The starting design was an 88-residue minibinder, modelled against the bacterial anaerobic class I fumarate hydratase.

Target sequence: MSKKITMPLTKEKVEDLKAGDSVLLTGIIYTARDAAHKRLVQLLEEGKNLPFDIEDQAIYYVGPTPAKEGQPIGSAGPTTSYRMDAYTPQLLAKGLKGMIGKGMRNEEVVKAMKEFGAVYFAAIGGAAALTAKCVKSSEIIAYEDLGAEAIRKLYVEDLPLVVVIDKEGNNYYDIGQQKYLETQR

Starting binder sequence: NMIEENNILMLLMLDLLGPDADGDYYLPPKEFDKMYKFTYNFAYDFLKKYGFAQSYIDMLKDAMDALKKGDSDKLLAFMEKMFKKVFQ

Backbone model:
């Protein structure tokens, strides 16, 4: 049964999310990929304010979605989350609570997630197709010069997610594979 | 249960999708081959266990064959179909 979670991701909500949980997320999330992350971290290193209040928010790692014949929307548009790993600990330290992407995170990101209390999700319905259904509004809020990679503020309803890494560092990629192998013999 | 196993399948398939928006594959070639075989077996066993029609198995075979040739579009379509079927 999916957990219905509303943004913002408060400390209490993060504590209730466990690796493997199915989530239907409603509320404001932000899009950003590596170029935008670099600018955010540069602001932090200069002691400047970010272009949005990052506390208790989530960032969805999407950029240009490739045009495709036969598949109207695909997840080929999202970039692999490891591209943001170098920037992520500083954002978590500033109160970011959620990250939505694909692929693994490095040890430093997981360490920061445990230290500051954050959750890493995967969008299980294919990012582009399901996001199009769930995204109710979209607004560029920063770095418009980055074009498709600008930071966007999205309002989503019932976005289907799976908790991949919880605040305790449990990783559902590993847990799920082990469960399958055990049920096979 | 079916929902948990479908979630695992979707995560496994997400890792096989490529290239990403930057043209990169997530897994190195040897790890890709291992994950490909594991995911294929997982998906086939899942479809059989929960009594999916032969058309789903045919679609899986087509998707995995195309994926091995570097074409992820059929796998994306399969994933969307599986998600809709399981979650309504």
């Amino acid at each position: 049964m999916s957990k219905k979670i509303t943004m913002p991701l408060t400390k209490e909500k993060v504590e209730d999310l466990k690796a493997g949980d199915s989530v239907l997320l409603t509320g404001i999330i932000y899009t950003a990929r590596d170029a935008a992350h670099k600018r955010l971290v540069q602001l932090l290193e200069e002691g400047k304010n970010l272009p949005f209040d990052i506390e208790d928010q989530a960032i969805y790692y999407v950029g240009p979605t490739p045009a495709k014949e036969g598949q109207p929307i695909g997840s080929a548009g999202p970039t692999t989350s490891y591209r943001m790993d170098a920037y992520t600990p500083q954002l978590l330290a500033k109160g970011l609570k959620g990250m939505i992407g694909k692929g693994m995170r490095n040890e430093e990101v997981v360490k920061a997630m445990k230290e500051f209390g954050a959750v890493y999700f995967a969008a299980i319905g294919g990012a582009a197709a399901l996001t199009a259904k769930c995204v109710k509004s979209s607004e560029i809020i920063a770095y418009e010069d980055l074009g498709a990679e600008a930071i966007r503020k999205l309002y989503v309803e019932d976005l289907p997610l799976v908790v991949v890494i919880d605040k305790e560092g449990n990783n559902y990629y590993d847990i799920g594979q082990q469960k399958y192998l055990e049920t096979q013999r | 249960n079916m929902i948990e196993e479908n979630n695992i399948l979707m995560l496994l398939m997400l890792d096989l999708l490529g290239p990403d928006a930057d043209g990169d594959y997530y897994l190195p070639p040897k790890e890709f081959d291992k994950m490909y075989k594991f995911t294929y077996n997982f998906a086939y066993d899942f479809l059989k266990k929960y009594g999916f029609a032969q058309s789903y198995i045919d679609m899986l075979k087509d998707a995995m064959d195309a994926l091995k040739k570097g074409d992820s579009d059929k796998l994306l379509a399969f994933m969307e179909k599986m998600f809709k079927k399981v979650f309504q």

The binder's helix 1 laid I8, M10, L11 and L12 across a surface that included target I124, V164, Y172 and Q177. In the following loop, binder D22 and D24 formed salt bridges with target R83, D22 also paired with target R33, and binder Y26 rested against target T80, Y82, G103 and M104. Helix 2 met target Y180 through F38, F42 and D45, while F83 on helix 4 sat among target I124, G125, L130 and P160.

The effect of every substitution was inferred from modelling, so structures and outcomes alike were computed, not measured. Each variant was built on the best design so far, called the working design.

## Variant 1: F42->I

For the binder carrying F42->I, predicted association was disfavored relative to the starting design, which was kept. Binder F42 had rested against target Y180, and with isoleucine the complex could not be placed reliably. Losing the contact between aromatic rings may have mattered, but there was no dependable structure to show it.

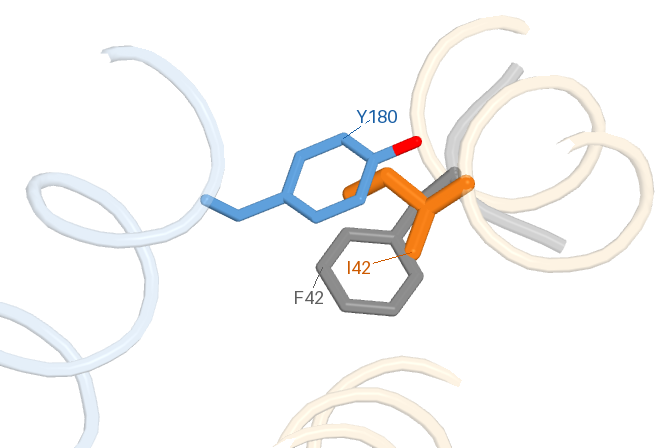
Binder F42->I beside target Y180, with the old side chain in gray, the new one in orange and the target in blue. Each close-up shows one of several predicted models, with close polar atoms joined by dashes; the description keeps to bonds found in a majority of the models.

## Variant 2: A77->K + F87->L

With A77->K + F87->L, affinity was expected to stay put, and neither substitution was kept. On binder helix 4, position 77 had no lasting target contact as either residue, and L87 only grazed target I124, where phenylalanine had packed. New hydrogen bonds from helix 2 to target Y180 and Q184 may have compensated.

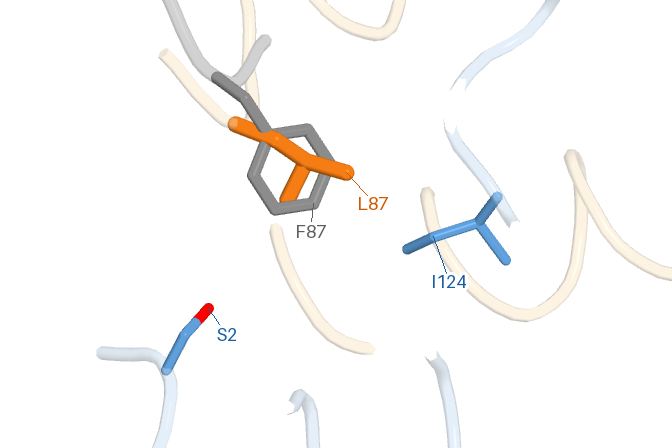
Binder F87->L with target S2 and I124.

## Variant 3: A21->D + L76->R

Per the model, A21->D + L76->R probably did not alter affinity, so the working design stood. Binder loop position 21 lost a faint contact with target R33, while R76 on helix 4 just reached target G126 and A127. Aspartate might seem a natural partner for that target arginine, but no salt bridge formed.

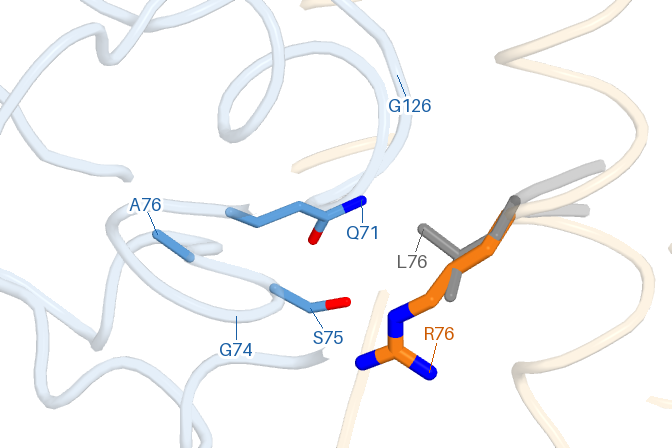
Binder L76->R with target Q71, G74, S75, A76 and G126.

## Variant 4: A77->S

The binder carrying A77->S was predicted to associate on par with the working design and was not taken forward. Neither alanine nor serine engaged the target steadily from this helix 4 site. Binder D20 lost its hydrogen bonds to target T80 without evident net cost.

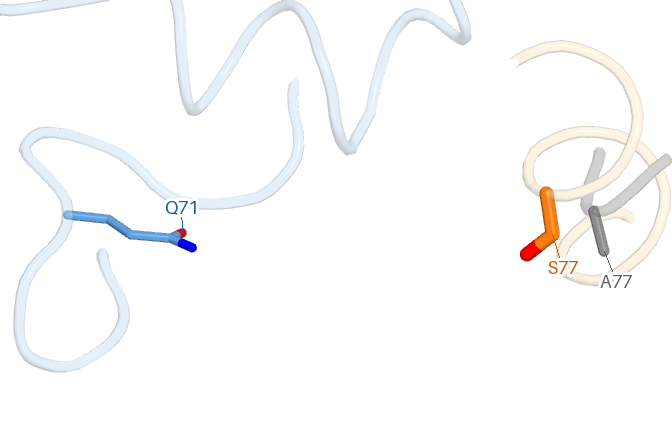
Binder A77->S with target Q71.

## Variant 5: K37->D + E80->S

After K37->D + E80->S, expected affinity stayed about level, and the pair was left behind. The charge reversal on helix 2 fell at a position with no stable target contact. On helix 4, binder E80 had brushed target G125, and serine was similarly peripheral along target G125 to A127, which probably explains the indifference.

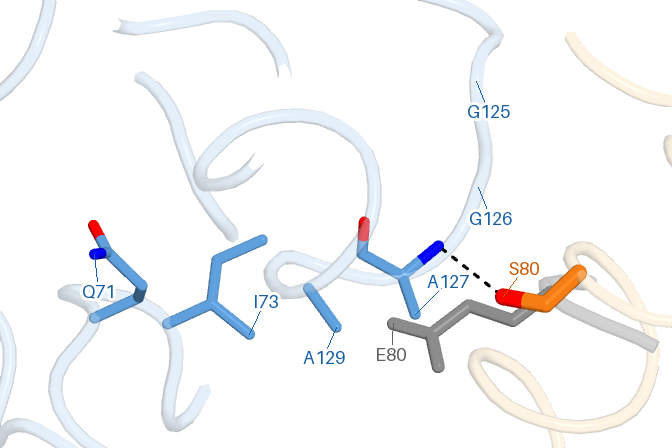
Binder E80->S with target residues including G125, G126, A127 and A129.

## Variant 6: I8->N + L17->P

The model indicated that I8->N + L17->P probably lowered affinity, and both were dropped. Binder I8 had lain against target Y172 and G176, and binder L17 had skimmed target K102. No trustworthy arrangement emerged for the variant. A polar amide could have spoiled the nonpolar contact, or proline could have distorted the end of helix 1.

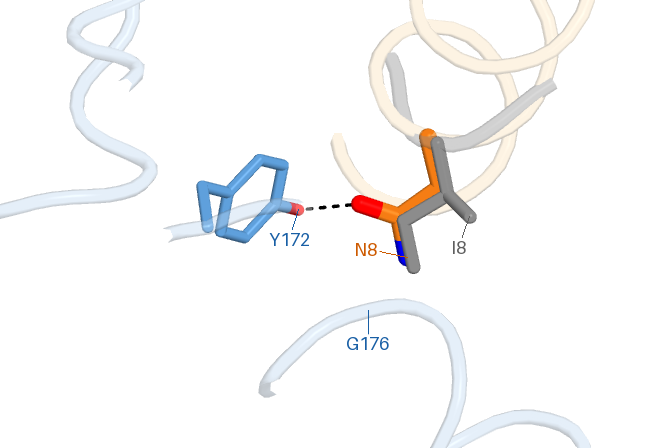
Binder I8->N with target Y172 and G176.

## Variant 7: F42->V + D73->H

With F42->V + D73->H, modelled association was on par with the working design, which remained in place. Binder V42 still packed against target Y180, and H73 on helix 4 lightly touched target Q71. An aromatic ring at binder position 42 was therefore dispensable in this background. The contacts did not explain why isoleucine had fared worse.

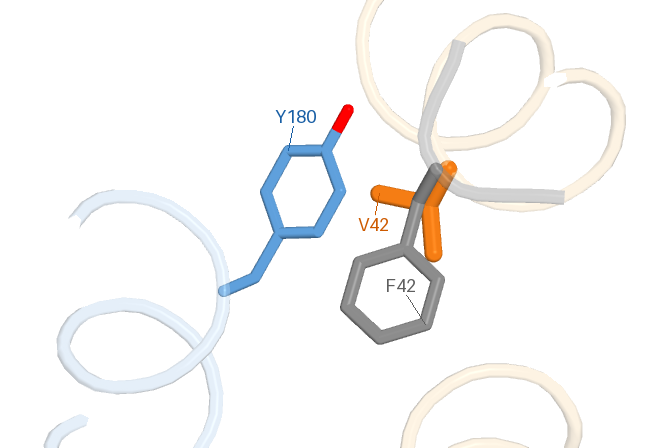
Binder F42->V with target Y180.

## Variant 8: L14->V + D45->H

Following L14->V + D45->H, affinity was predicted to decrease, and the pair was discarded. Binder L14 had sat at the edge of target K102, A122 and A123, while binder D45 had hydrogen-bonded to target Y180. The variant's placement was uncertain. Valine's weaker preference for helices and the change beside target Y180 were both plausible causes.

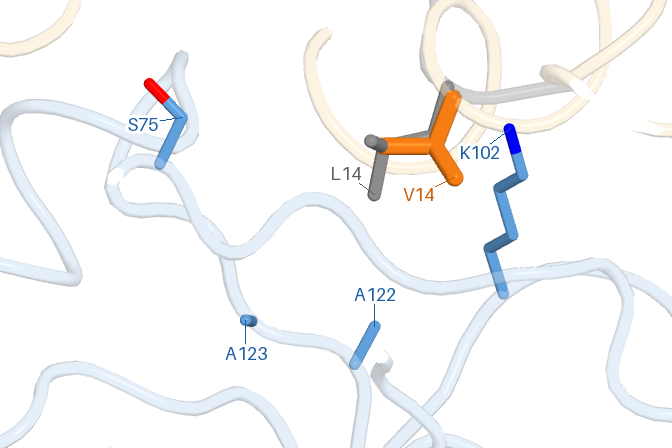
Binder L14->V with target S75, K102, A122 and A123.

## Variant 9: M10->E + F83->Y

Per the model, M10->E + F83->Y probably boosted affinity, and this became the working design. On helix 1, E10 preserved methionine's packing against target I124 and added a hydrogen bond to the backbone of target G125. Binder Y83 kept the same target neighbors as phenylalanine: I124, G125, L130 and P160. Binder L11 also gained packing against target V162, as did binder L76 against target G126.

Glycine leaves its backbone accessible, so glutamate may suit this target loop by offering an acceptor at the end of a nonpolar stem. Because the substitutions arrived together, neither could take sole credit.

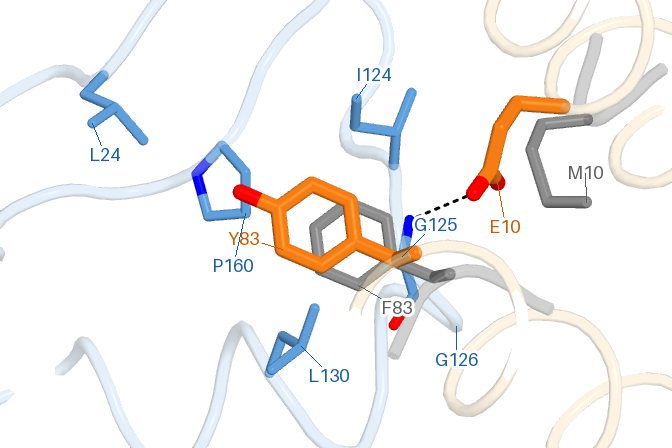
Binder M10->E + F83->Y with target L24, I124, G125, G126, L130 and P160.

## Variant 10: E10->I + D45->R

For the binder carrying E10->I + D45->R, computed association was disfavored, so the working design was retained. Binder I10 still lay against target I124, but its side chain could not hydrogen-bond to target G125. On helix 2, R45 gave up the bond to target Y180 and found no steady partner. The result fitted a useful role for E10 without isolating it.

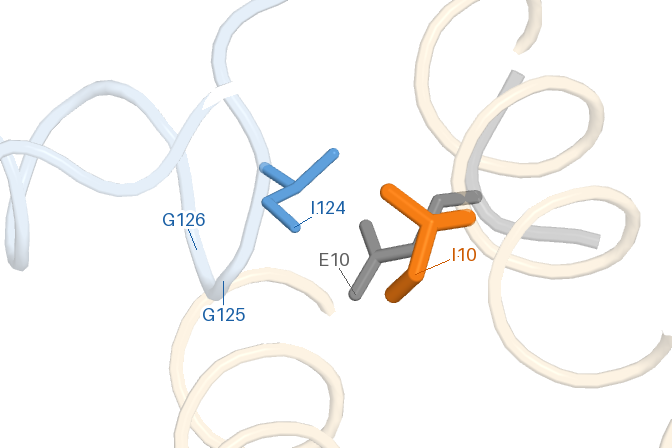
Binder E10->I with target I124, G125 and G126.

## Variant 11: I3->Y + D22->W

With I3->Y + D22->W, affinity was expected to fall, and neither was kept. Position 3 on binder helix 1 stayed marginal, near target M1. In the binder loop, tryptophan replaced the salt bridges to target R33 and R83 with glancing contacts to target R33 and T79. Removing the acid from between these arginines was the likelier cost, even though it also removed a possible repulsion from target E149.

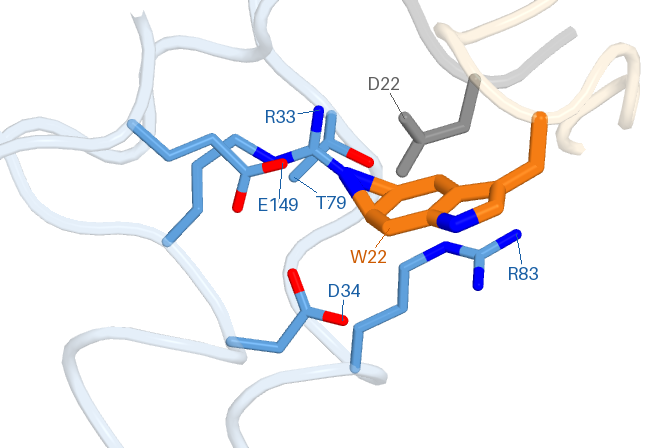
Binder D22->W with target R33, D34, T79, R83 and E149.

## Variant 12: D45->V + L76->E

According to the model, D45->V + L76->E probably raised affinity, and both joined the working design. Binder V45 lost the hydrogen bond to target Y180 and only grazed target Q184, while binder E76 touched target G126 more lightly than leucine had.

The gains appeared on helix 1, where E10 added packing against target G125 and a hydrogen bond to the backbone of target G126, and binder L14 also settled against G126. The benefit may thus have been indirect, and the bond from binder D45 was evidently not essential.

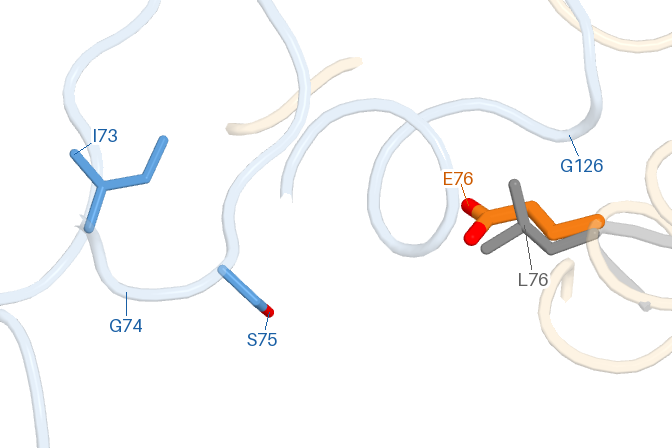
Binder L76->E with target I73, G74, S75 and G126.

## Variant 13: Y26->S

For the binder carrying Y26->S, predicted association was favored over the working design, which it replaced. The loop tyrosine had leaned on target M104, whereas serine merely brushed target T80 and G103, and the binder shifted position. Binder I8 now packed against target S22 and V162, and binder L9 against target G176. In exchange, binder E4 lost its links to target Y172 and K179, and binder N7 its hydrogen bond to target S22.

This substitution was tested alone, so the gain belonged to it. The bulky ring may have kept helix 1 from a more favorable seat.

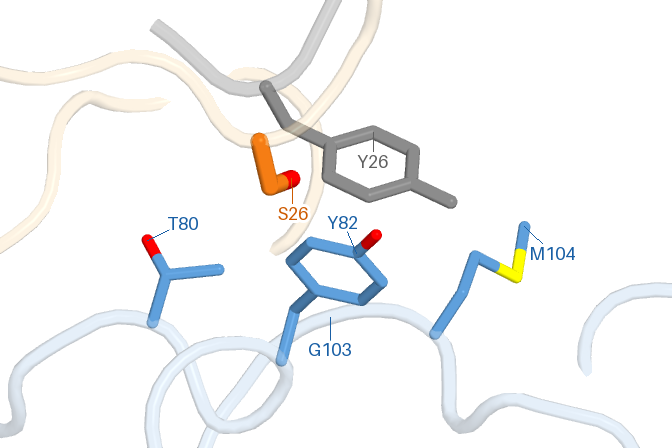
Binder Y26->S with target T80, Y82, G103 and M104.

## Variant 14: F42->Y + M79->Q

After F42->Y + M79->Q, expected affinity dropped sharply, and the pair was rejected. Binder Y42 left target Y180 and barely reached target T183, and neighboring binder N41 lost its hydrogen bond to Y180. On helix 4, Q79 pressed against target G126, which methionine had only skimmed. Either the loosening of helix 2 or the closer approach to the glycine loop could have been responsible.

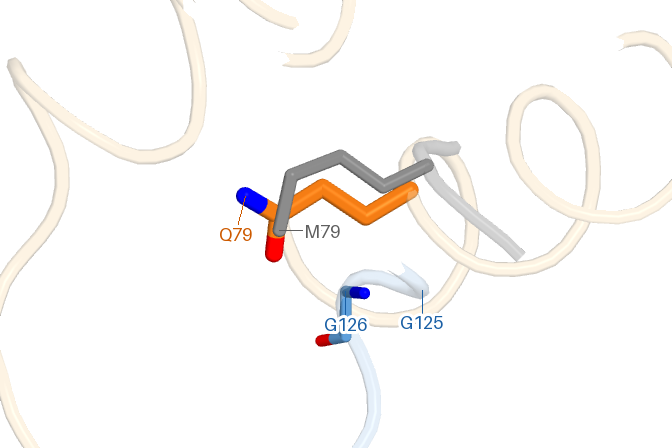
Binder M79->Q with target G125 and G126.

## Variant 15: L9->K + Y83->G

Per the model, L9->K + Y83->G probably lowered affinity greatly, so the working design stood. Binder L9 had packed against target Y172 and G176, but lysine went to target G20 instead, hydrogen-bonding to its backbone. Glycine at binder position 83 abandoned the patch around target I124, L130 and P160. Losing nonpolar packing on both helix 1 and helix 4 was a plausible reason for so large a drop.

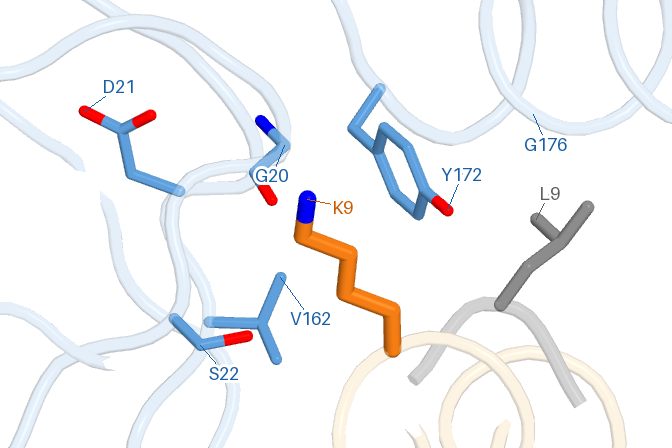
Binder L9->K with target G20, D21, S22, V162, Y172 and G176.

## Variant 16: E4->L + E80->I

With E4->L + E80->I, modelled association was less favorable than for the working design, and neither was carried on. Binder position 4 traded a hydrogen bond to the backbone of target M1 for packing against that residue, and binder I80 made firmer contact with target A127. Meanwhile, binder I8 came away from target S22 and binder L11 from target I124. The added hydrophobic contacts at the rim apparently did not repay those losses.

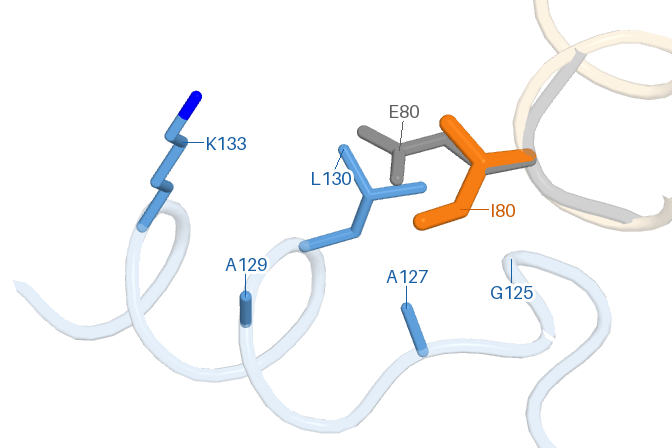
Binder E80->I with target G125, A127, A129, L130 and K133.

## Variant 17: M79->L

Following M79->L, affinity was predicted to decrease steeply, and methionine stayed. Leucine packed against target G126, where methionine's touch had been light, while binder Y83 lost its packing with target G125. Binder I8 and M13 also parted from target S22 and Y173, respectively. A branched side chain may have fitted this spot less well than flexible methionine, displacing the wider interface despite looking like a conservative change.

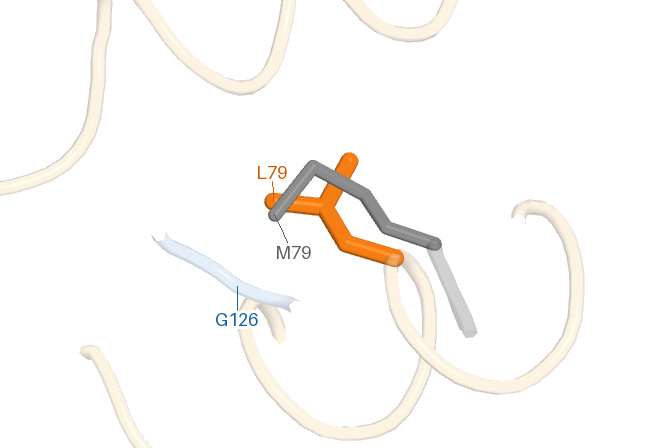
Binder M79->L with target G126.

## The final design and what the target wants

The best design was variant 13, which carried M10->E + Y26->S + D45->V + L76->E + F83->Y. It was predicted to bind far better than the start, with a confidently modelled interface.

Final binder sequence: NMIEENNILELLMLDLLGPDADGDYSLPPKEFDKMYKFTYNFAYVFLKKYGFAQSYIDMLKDAMDALKKGDSDKLEAFMEKMYKKVFQ

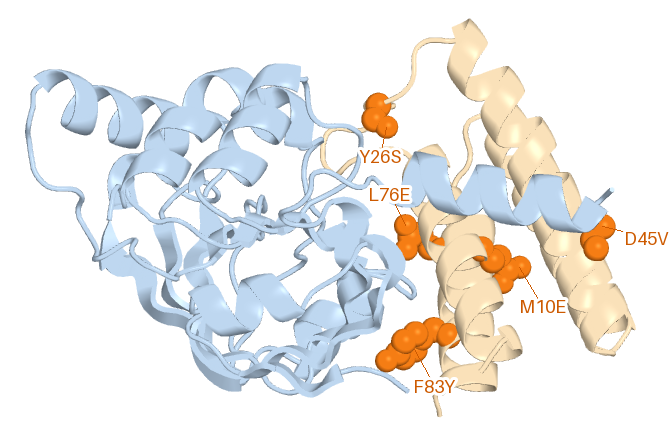
The whole final complex, with the target in pale blue, the binder in pale orange and side chains that differ from the start as orange spheres.

The predictions favored a nonpolar face on binder helix 1, with I8 against target S22 and V162, L11 against target I124, and L9, L12, M13 and L16 along the target stretch from Y172 to Q177. They also favored an aromatic residue at binder position 83 for the patch around target L130 and P160. Binder F38, N41 and F42 gathered around target Y180. In the binder loop, acidic D22 paired with target R33 and R83, D20 hydrogen-bonded to target T79 and T80, and the backbone engaged target K102.

A small serine was preferred to tyrosine at binder position 26, and methionine to leucine at 79. Binder E10, Y83, V45 and E76 were supported only as members of pairs, and the hydrogen bonds from E10 were not among the final design's main contacts.

The predictions argued directly against binder I42 and L79. Less directly, through paired substitutions, they argued against polar residues at binder positions 8 and 9, tyrosine at 42, glutamine at 79, hydrophobic replacements at 4 and 80, and removal of the acid at 22 or the ring at 83. Tighter contact at the substituted residue was a poor guide, and how the whole binder sat appeared to matter more.